Interviewer: What surface of the target does this binder cover?

Designer: It covers a patch made largely of loops on 3,4-dihydroxy-2-butanone-4-phosphate synthase from Mycobacteriales. Two helices of the 72-residue minibinder lie across a mix of charged, polar and nonpolar side chains. All structures and binding effects here are predictions, and none of the binders has been made or assayed.

Interviewer: The target sequence is: MTVLLERATPAQDSSHIAHEVFDDVRGGRPVVVSDVESGRVVLALAAEPATTEEMAFVIRFGSGLVTVSLPADRCRVLGLPPMLPAGDVTPGAPTDFAVSVDAVAGVGTGISAADRARTLRALADDRLGHADFTRPGHVLVVGVAADAAASYGRARELGEVACRTGLSGVVAFTDLVSVRDETQMADAGEAFEFADEHGLRVVTVQQIRGTAAS

The starting binder is: MSKYDYEEIKIKAYHGLYHLHLKEEHPHPMAQMERGLVFYKAQLEKIKKDPDFADNVPEIEELIEIIDEVLS

In silico complex, binder last:
Amino acid sequence: MTVLLERATPAQDSSHIAHEVFDDVRGGRPVVVSDVESGRVVLALAAEPATTEEMAFVIRFGSGLVTVSLPADRCRVLGLPPMLPAGDVTPGAPTDFAVSVDAVAGVGTGISAADRARTLRALADDRLGHADFTRPGHVLVVGVAADAAASYGRARELGEVACRTGLSGVVAFTDLVSVRDETQMADAGEAFEFADEHGLRVVTVQQIRGTAAS
Amino acid sequence: MSKYDYEEIKIKAYHGLYHLHLKEEHPHPMAQMERGLVFYKAQLEKIKKDPDFADNVPEIEELIEIIDEVLS
């Protein structure tokens, strides 16, 4: 019998992230991010160094829909308001989701790996403004407020990892699909198997939360 | 499954529906968007069976019906 309640404590996971995770993120390689509490697993890719090849990988093994974690101040500069105003939401609504975008320059339809990688790089380029994007598009946006005390989602933690590497806090992610059943999300065990097979690193949301100050 | 996770899945399903609705403009990438929509429909089917979301079943069924119509 596996004693899941007694497995390695979150404190051990939350106190240490291998420097190779940050090296991979800085280099534009995907990382596998597992949320132990929710059971969710995503493939994550920093937007600033995003390439067509790594975007194609993330699309191939993910759900096919790409979301980006974006600082709320960046959303305001780009004219990407939350979908739901703060005063009009039912409890539990995802008030941090904003409209989707495509970059204008160098983008065809917006759906290809090349187009979405270019959209990611544009989102991470603080020289670009609201006129450099069309709305809606093929990259869904989640805004992260600077004062977020807790997160029901994982967007804040994803952005923090990129920031620790000296990159912008703009991170793309997609749900990792189970290789055993294409209709199901990968679970935590599959996250480790997938990472091992593809030479990727695994980090947990809980580890990121525990190292935010370091 | 948290309430935030349900709402996130719902938003992703609507995002996929929006792009398949526009498929006549850009028909070639449709297979990828269809796979994504099938994936999120499957998540909604699982959530529909979760007692914690019993009050959301009518909303979930309506969304699944729309997805099925678009994929047909």
């Amino acid at each position: 019998m596996t004693v899941l309640l007694e497995r390695a404590t979150p404190a051990q996971d939350s106190s240490h992230i291998a420097h190779e995770v940050f090296d991979d993120v800085r280099g534009g390689r995907p990382v596998v991010v597992s949320d132990v509490e929710s059971g969710r697993v995503v493939l994550a890719l920093a937007a600033e160094p995003a390439t067509t090849e790594e975007m194609a990988f993330v699309i191939r093994f993910g759900s096919g829909l790409v979301t980006v974690s974006l600082p709320a101040d960046r959303c305001r500069v780009l004219g990407l308001p939350p979908m739901l105003p703060a005063g009009d939401v039912t409890p539990g609504a995802p008030t941090d989701f904003a409209v989707s975008v495509d970059a204008v320059a160098g983008v065809g339809t917006g759906i290809s790996a090349a187009d979405r990688a270019r959209t990611l790089r544009a989102l991470a380029d603080d020289r670009l403004g609201h006129a450099d994007f069309t709305r809606p598009g093929h990259v869904l946006v989640v805004g992260v407020a600077a004062d977020a005390a807790a997160s029901y989602g994982r967007a804040r933690e994803l952005g923090e990892v990129a920031c620790r590497t000296g990159l912008s806090g703009v991170v793309a992610f997609t749900d990792l699909v189970s290789v055993r059943d294409e209709t199901q999300m990968a679970d935590a065990g599959e996250a480790f198997e997938f990472a091992d097979e593809h030479g990727l690193r695994v980090v947990t949301v809980q580890q990121i939360r525990g190292t935010a100050a370091s | 499954m948290s309430k935030y996770d349900y709402e996130e899945i719902k938003i992703k399903a609507y995002h996929g529906l929006y792009h398949l609705h526009l498929k006549e403009e850009h028909p070639h990438p449709m297979a990828q968007m269809e796979r994504g929509l099938v994936f999120y429909k499957a998540q909604l089917e699982k959530i529909k069976k979760d007692p914690d979301f019993a009050d959301n079943v009518p909303e979930i069924e309506e969304l699944i019906e729309i997805i099925d119509e678009v994929l047909s």

What does L22D do in the binder's first helix?

Designer: L22 has no lasting contact with the target, and the variant ranks about level with the start. The aspartate finds no partner either, which probably explains the indifference. Leucine stays.

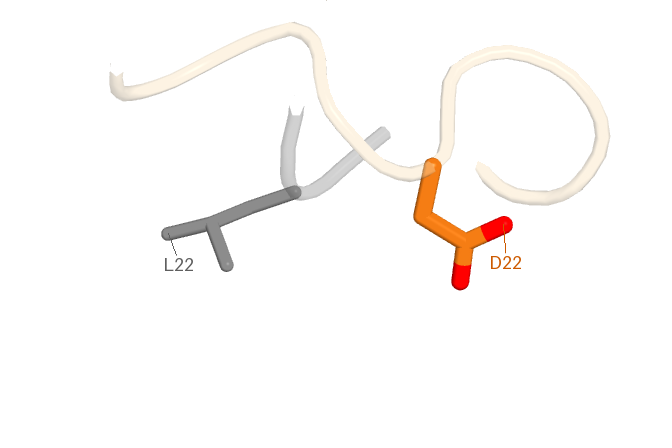
L22D is shown with the old side chain gray and the new one orange; target residues, blue in close-ups, are too distant to appear here. Throughout, dashed lines are the polar contacts of just the one model drawn; some don't hold up in repeat predictions, and the text doesn't count them.

Interviewer: And E7Q, on the same helix?

Designer: E7 rests against the target's P94. With glutamine, the binder is less likely to bind, by the model. Q7 only grazes target L84, V89 and T95, and binder Y4 loses its hydrogen bond to target D96. The helix may sit less snugly on that loop.

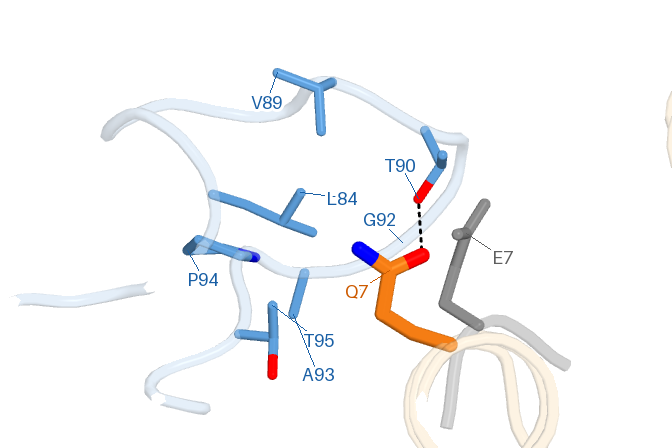
E7Q is shown with target residues including L84, V89, P94 and T95.

Interviewer: What about Y40F, in the second helix?

Designer: Y40 hydrogen-bonds to the target's S63 and D175 and touches its L65. Removing the hydroxyl leaves the ranking essentially unchanged. F40 keeps only a contact with S63, so those bonds seem dispensable, or are offset by gains elsewhere. Tyrosine remains.

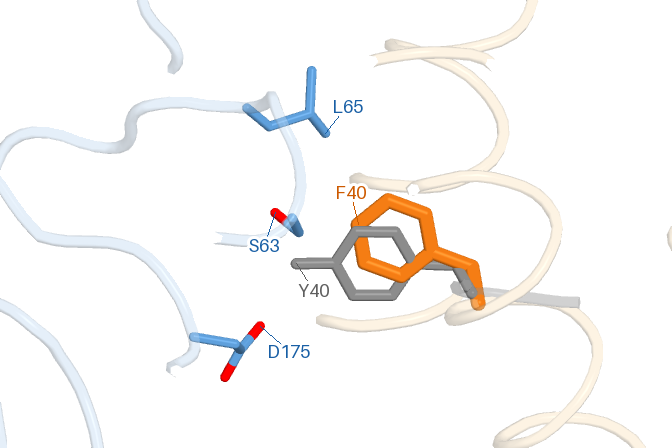
Y40F is shown with target S63, L65 and D175.

Interviewer: K46G removes a whole side chain. What follows?

Designer: K46, on the second helix, just brushes the target's Q184. The predicted effect is neutral. Glycine has no stable contact, but there is presumably little to lose, and the starting design is still the running best.

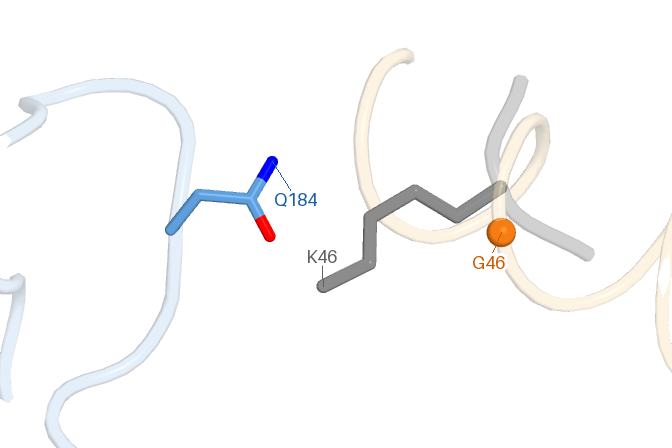
K46G is shown beside target Q184.

Interviewer: How does the charge reversal K12E fare?

Designer: K12, on the first helix, forms a salt bridge with target D175 while lying near the positive R40. The variant ranks worse. E12 hydrogen-bonds to target T67, but the bridge is gone, and a carboxylate near D175 probably trades one repulsion for another.

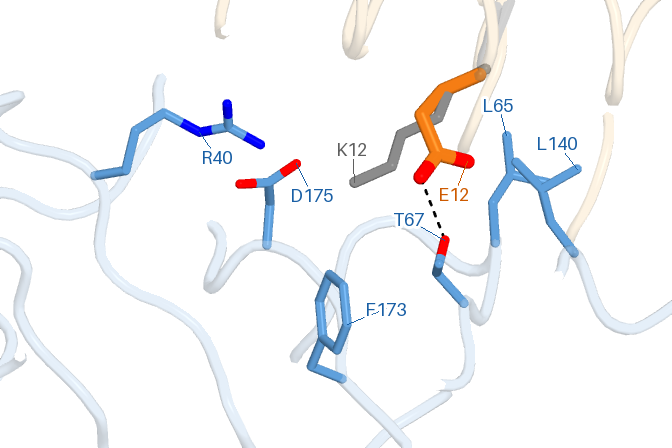
K12E is shown with target residues including R40, T67 and D175.

Interviewer: What happens with P29F?

Designer: P29, early in the second helix, lies against the target's I111. The modelled interface improves, making this the running best. F29 touches both I111 and H138 of the target, and binder E24 gains a hydrogen bond to H138. Reaching a partner beyond I111 may be what helps.

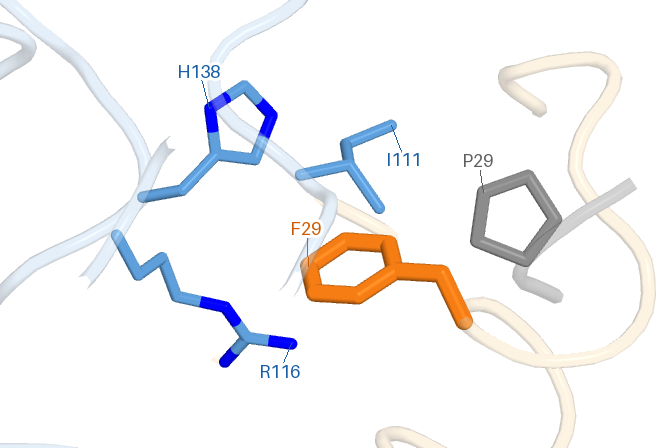
P29F is shown with target I111, R116 and H138.

Interviewer: On that background, what does K12L do?

Designer: The lysine still bridges to target D175 near R40, and now also touches target L65. Leucine is predicted to boost binding and is carried forward. It nestles against the target's L65 and L140. With opposite charges flanking this spot, a neutral side chain plausibly escapes repulsion from either while matching the two leucines.

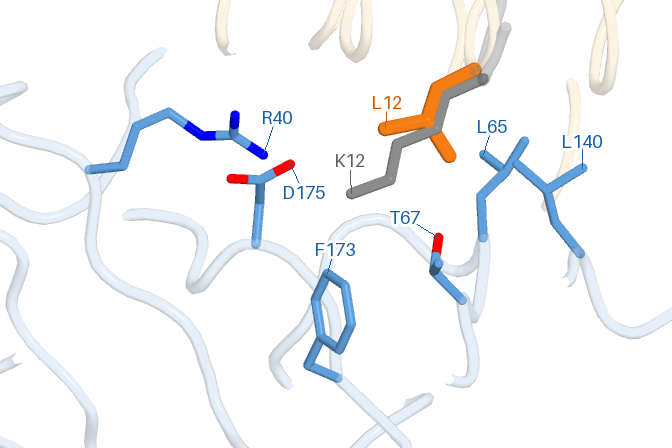
K12L is shown with target residues including R40, L65, L140 and D175.

Interviewer: And E8D, which shortens an acid in the first helix?

Designer: E8 makes salt bridges with the target's R40 and R154 and leans on its F97. The ranking hardly moves, so glutamate stays. D8 keeps the R40 bridge and touches target T95, F97 and Y152. Retaining the negative charge may be enough.

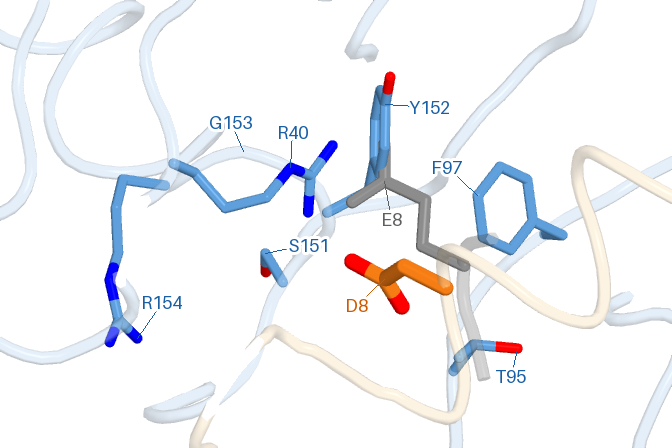
E8D is shown with target residues including R40, F97, Y152 and R154.

Interviewer: What does F29E do?

Designer: It replaces the ring lying against target I111 and H138. By the model, the variant is about as likely to bind as the running best, which keeps F29. Glutamate still touches I111 and hydrogen-bonds to target T109, suggesting that a polar contact can stand in for an aromatic one.

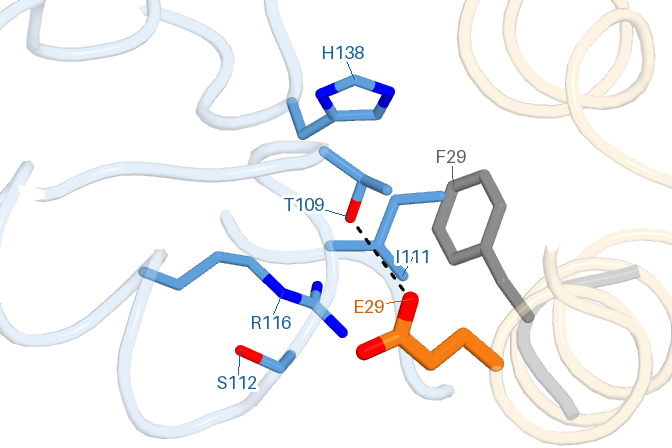
F29E is shown with target residues including T109, I111 and H138.

Interviewer: How about A42G, in the second helix?

Designer: A42 sits against the target's T183. The modelled interface is about as good with glycine, although it only skims T183. The methyl group apparently contributes little, and the swap isn't adopted.

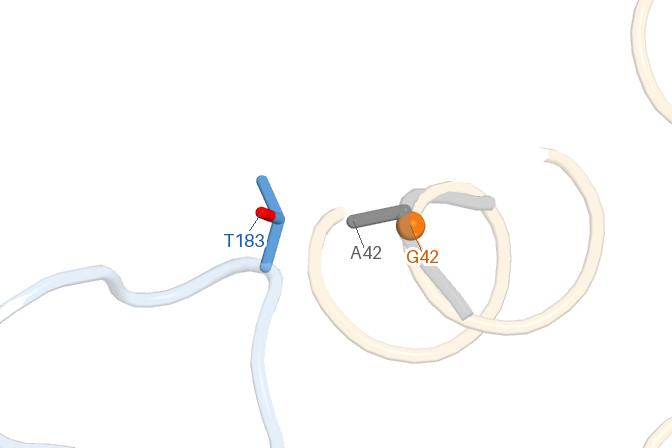
A42G is shown beside target T183.

Interviewer: What comes of G16M and H26N together?

Designer: G16, in the first helix, scarcely reaches target L65, while H26, in the connecting loop, touches target T109 and I111. The predicted effect is positive, and both swaps join the running best. M16 spreads over target S63, G64 and L65, and N26 keeps the I111 contact. Methionine may fill space that glycine leaves empty, but neither swap appears alone, so the credit can't be assigned.

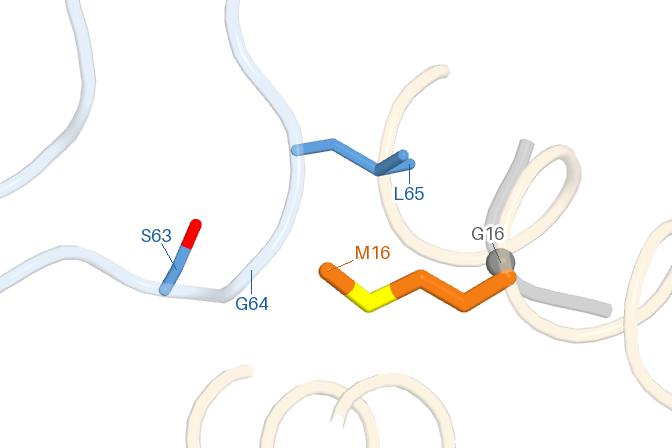
G16M is shown with target S63, G64 and L65.

Interviewer: And V38L with N56I?

Designer: V38, in the second helix, is in marginal contact with target T183, and N56, in the third, has no regular target partner. The pair makes no appreciable difference to the ranking and is left behind. The replacements are just as peripheral, which is the likely reason.

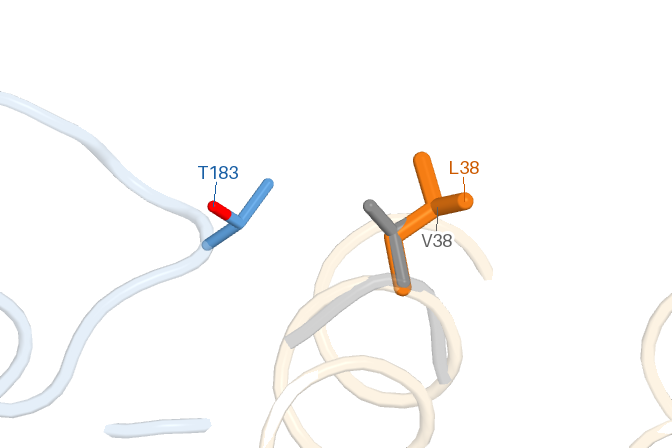
V38L is shown beside target T183.

Interviewer: What is the effect of E8V?

Designer: E8 still pairs with target R40 and R154 and touches F97. The modelled interface deteriorates sharply. Valine contacts target P94, F97 and Y152 but cannot form salt bridges, and binder D5 loses its own bridge to R154. Since aspartate is tolerated, the negative charge looks like the important feature.

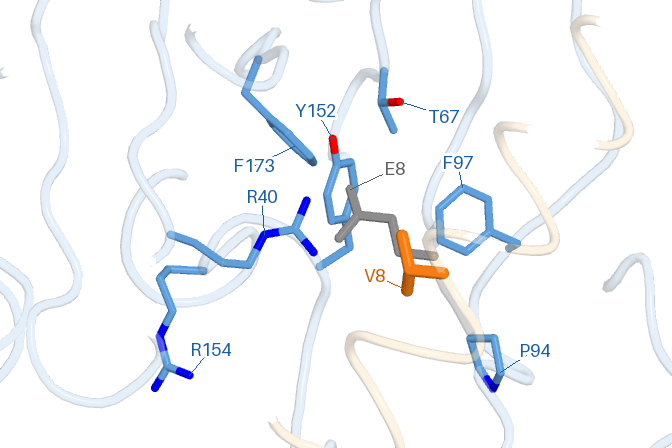
E8V is shown with target residues including R40, P94, F97, Y152 and R154.

Interviewer: How do N26P and F29V fare as a pair?

Designer: N26 touches target I111, and F29 now spans target L65, I111 and H138. This variant ranks far worse. P26 has no consistent contact, V29 reaches only I111, and binder E24 loses its hydrogen bond to H138. Proline could distort the loop, or valine could be too short; their shares can't be separated.

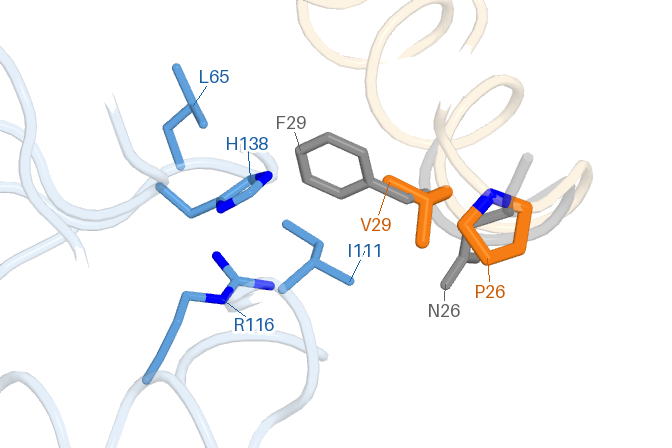
N26P and F29V are shown with target L65, I111, R116 and H138.

Interviewer: And F29L by itself?

Designer: The ring again starts against target L65, I111 and H138. Leucine is predicted to diminish binding. It holds only I111, as proline and valine do at this position. Given that glutamate is tolerated on an earlier background, reaching an additional partner seems to matter more than being hydrophobic.

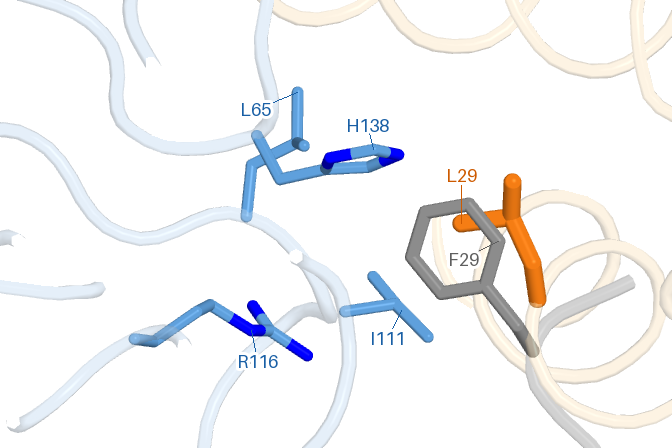
F29L is shown with target L65, I111, R116 and H138.

Interviewer: What about I11V with V38K?

Designer: I11, on the first helix, meets target F97, and V38 lightly brushes target T183. The ranking holds steady, and neither swap is kept. V11 still reaches F97 and K38 stays at the margin, so the pair probably disturbs little.

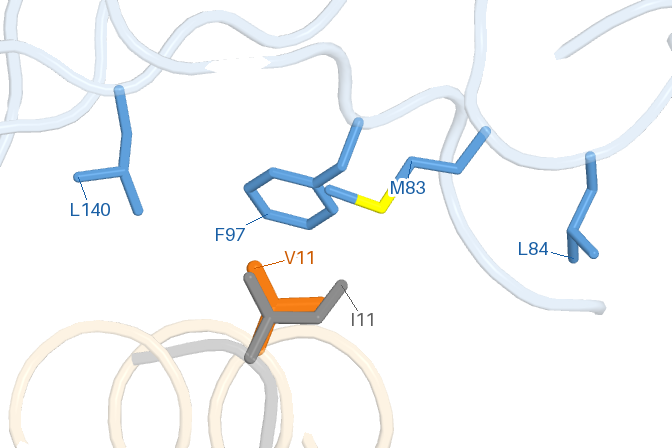
I11V is shown with target M83, L84, F97 and L140.

Interviewer: What do K3T and Q43F do together?

Designer: K3, on the first helix, has no persistent contact in the running best, while Q43, on the second, hydrogen-bonds to the backbone of target T183. The predicted effect is negative. T3 grazes target G92 and A93, and F43 lies on target M185 without that bond. Binder A42 also loses touch with T183. The missing bond is a plausible cause, though K3T may contribute.

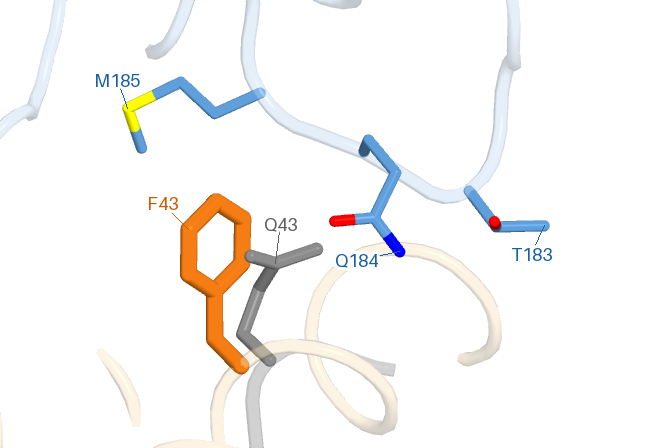
Q43F is shown with target T183, Q184 and M185.

Interviewer: Which design is the best overall?

Designer: The one carrying K12L, G16M, H26N and P29F. It ranks far better than the start, and its interface is predicted with confidence. Its sequence is: MSKYDYEEIKILAYHMLYHLHLKEENPHFMAQMERGLVFYKAQLEKIKKDPDFADNVPEIEELIEIIDEVLS

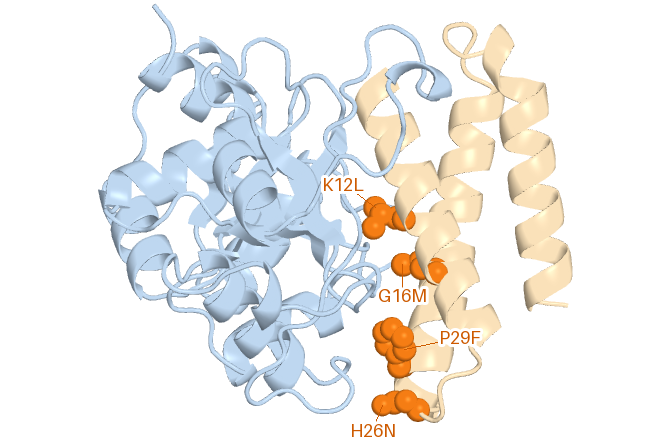
The final complex shows the target in pale blue and the binder in pale orange, with side chains that differ from the start as orange spheres.

Interviewer: What does this target want from a binder?

Designer: On the binder's first helix, the predictions favor an acid at position 8, which joins D5 in pairing with the target's R40 and R154. At position 12 they favor leucine over lysine or glutamate, facing target L65 and L140. They also favor methionine at 16, covering target S63 to L65, together with asparagine at 26, though only as a pair.

On the second helix, they favor a side chain at 29 that touches target I111 and reaches something more, as phenylalanine does with L65 and H138. Binder F39 lies across target S63, D175, V177 and T183 to M185, but no variant probes it. Binder Y40 can spare its hydroxyl, and the swaps at 11, 22, 38, 42, 46 and 56 make little difference.

The predictions argue against valine at 8, glutamate at 12, glutamine at 7 and leucine at 29, and against N26P with F29V or K3T with Q43F. Overall, they favor nonpolar side chains around the target's L65, with the salt bridges to its arginines and probably the hydrogen bond to its T183 backbone preserved.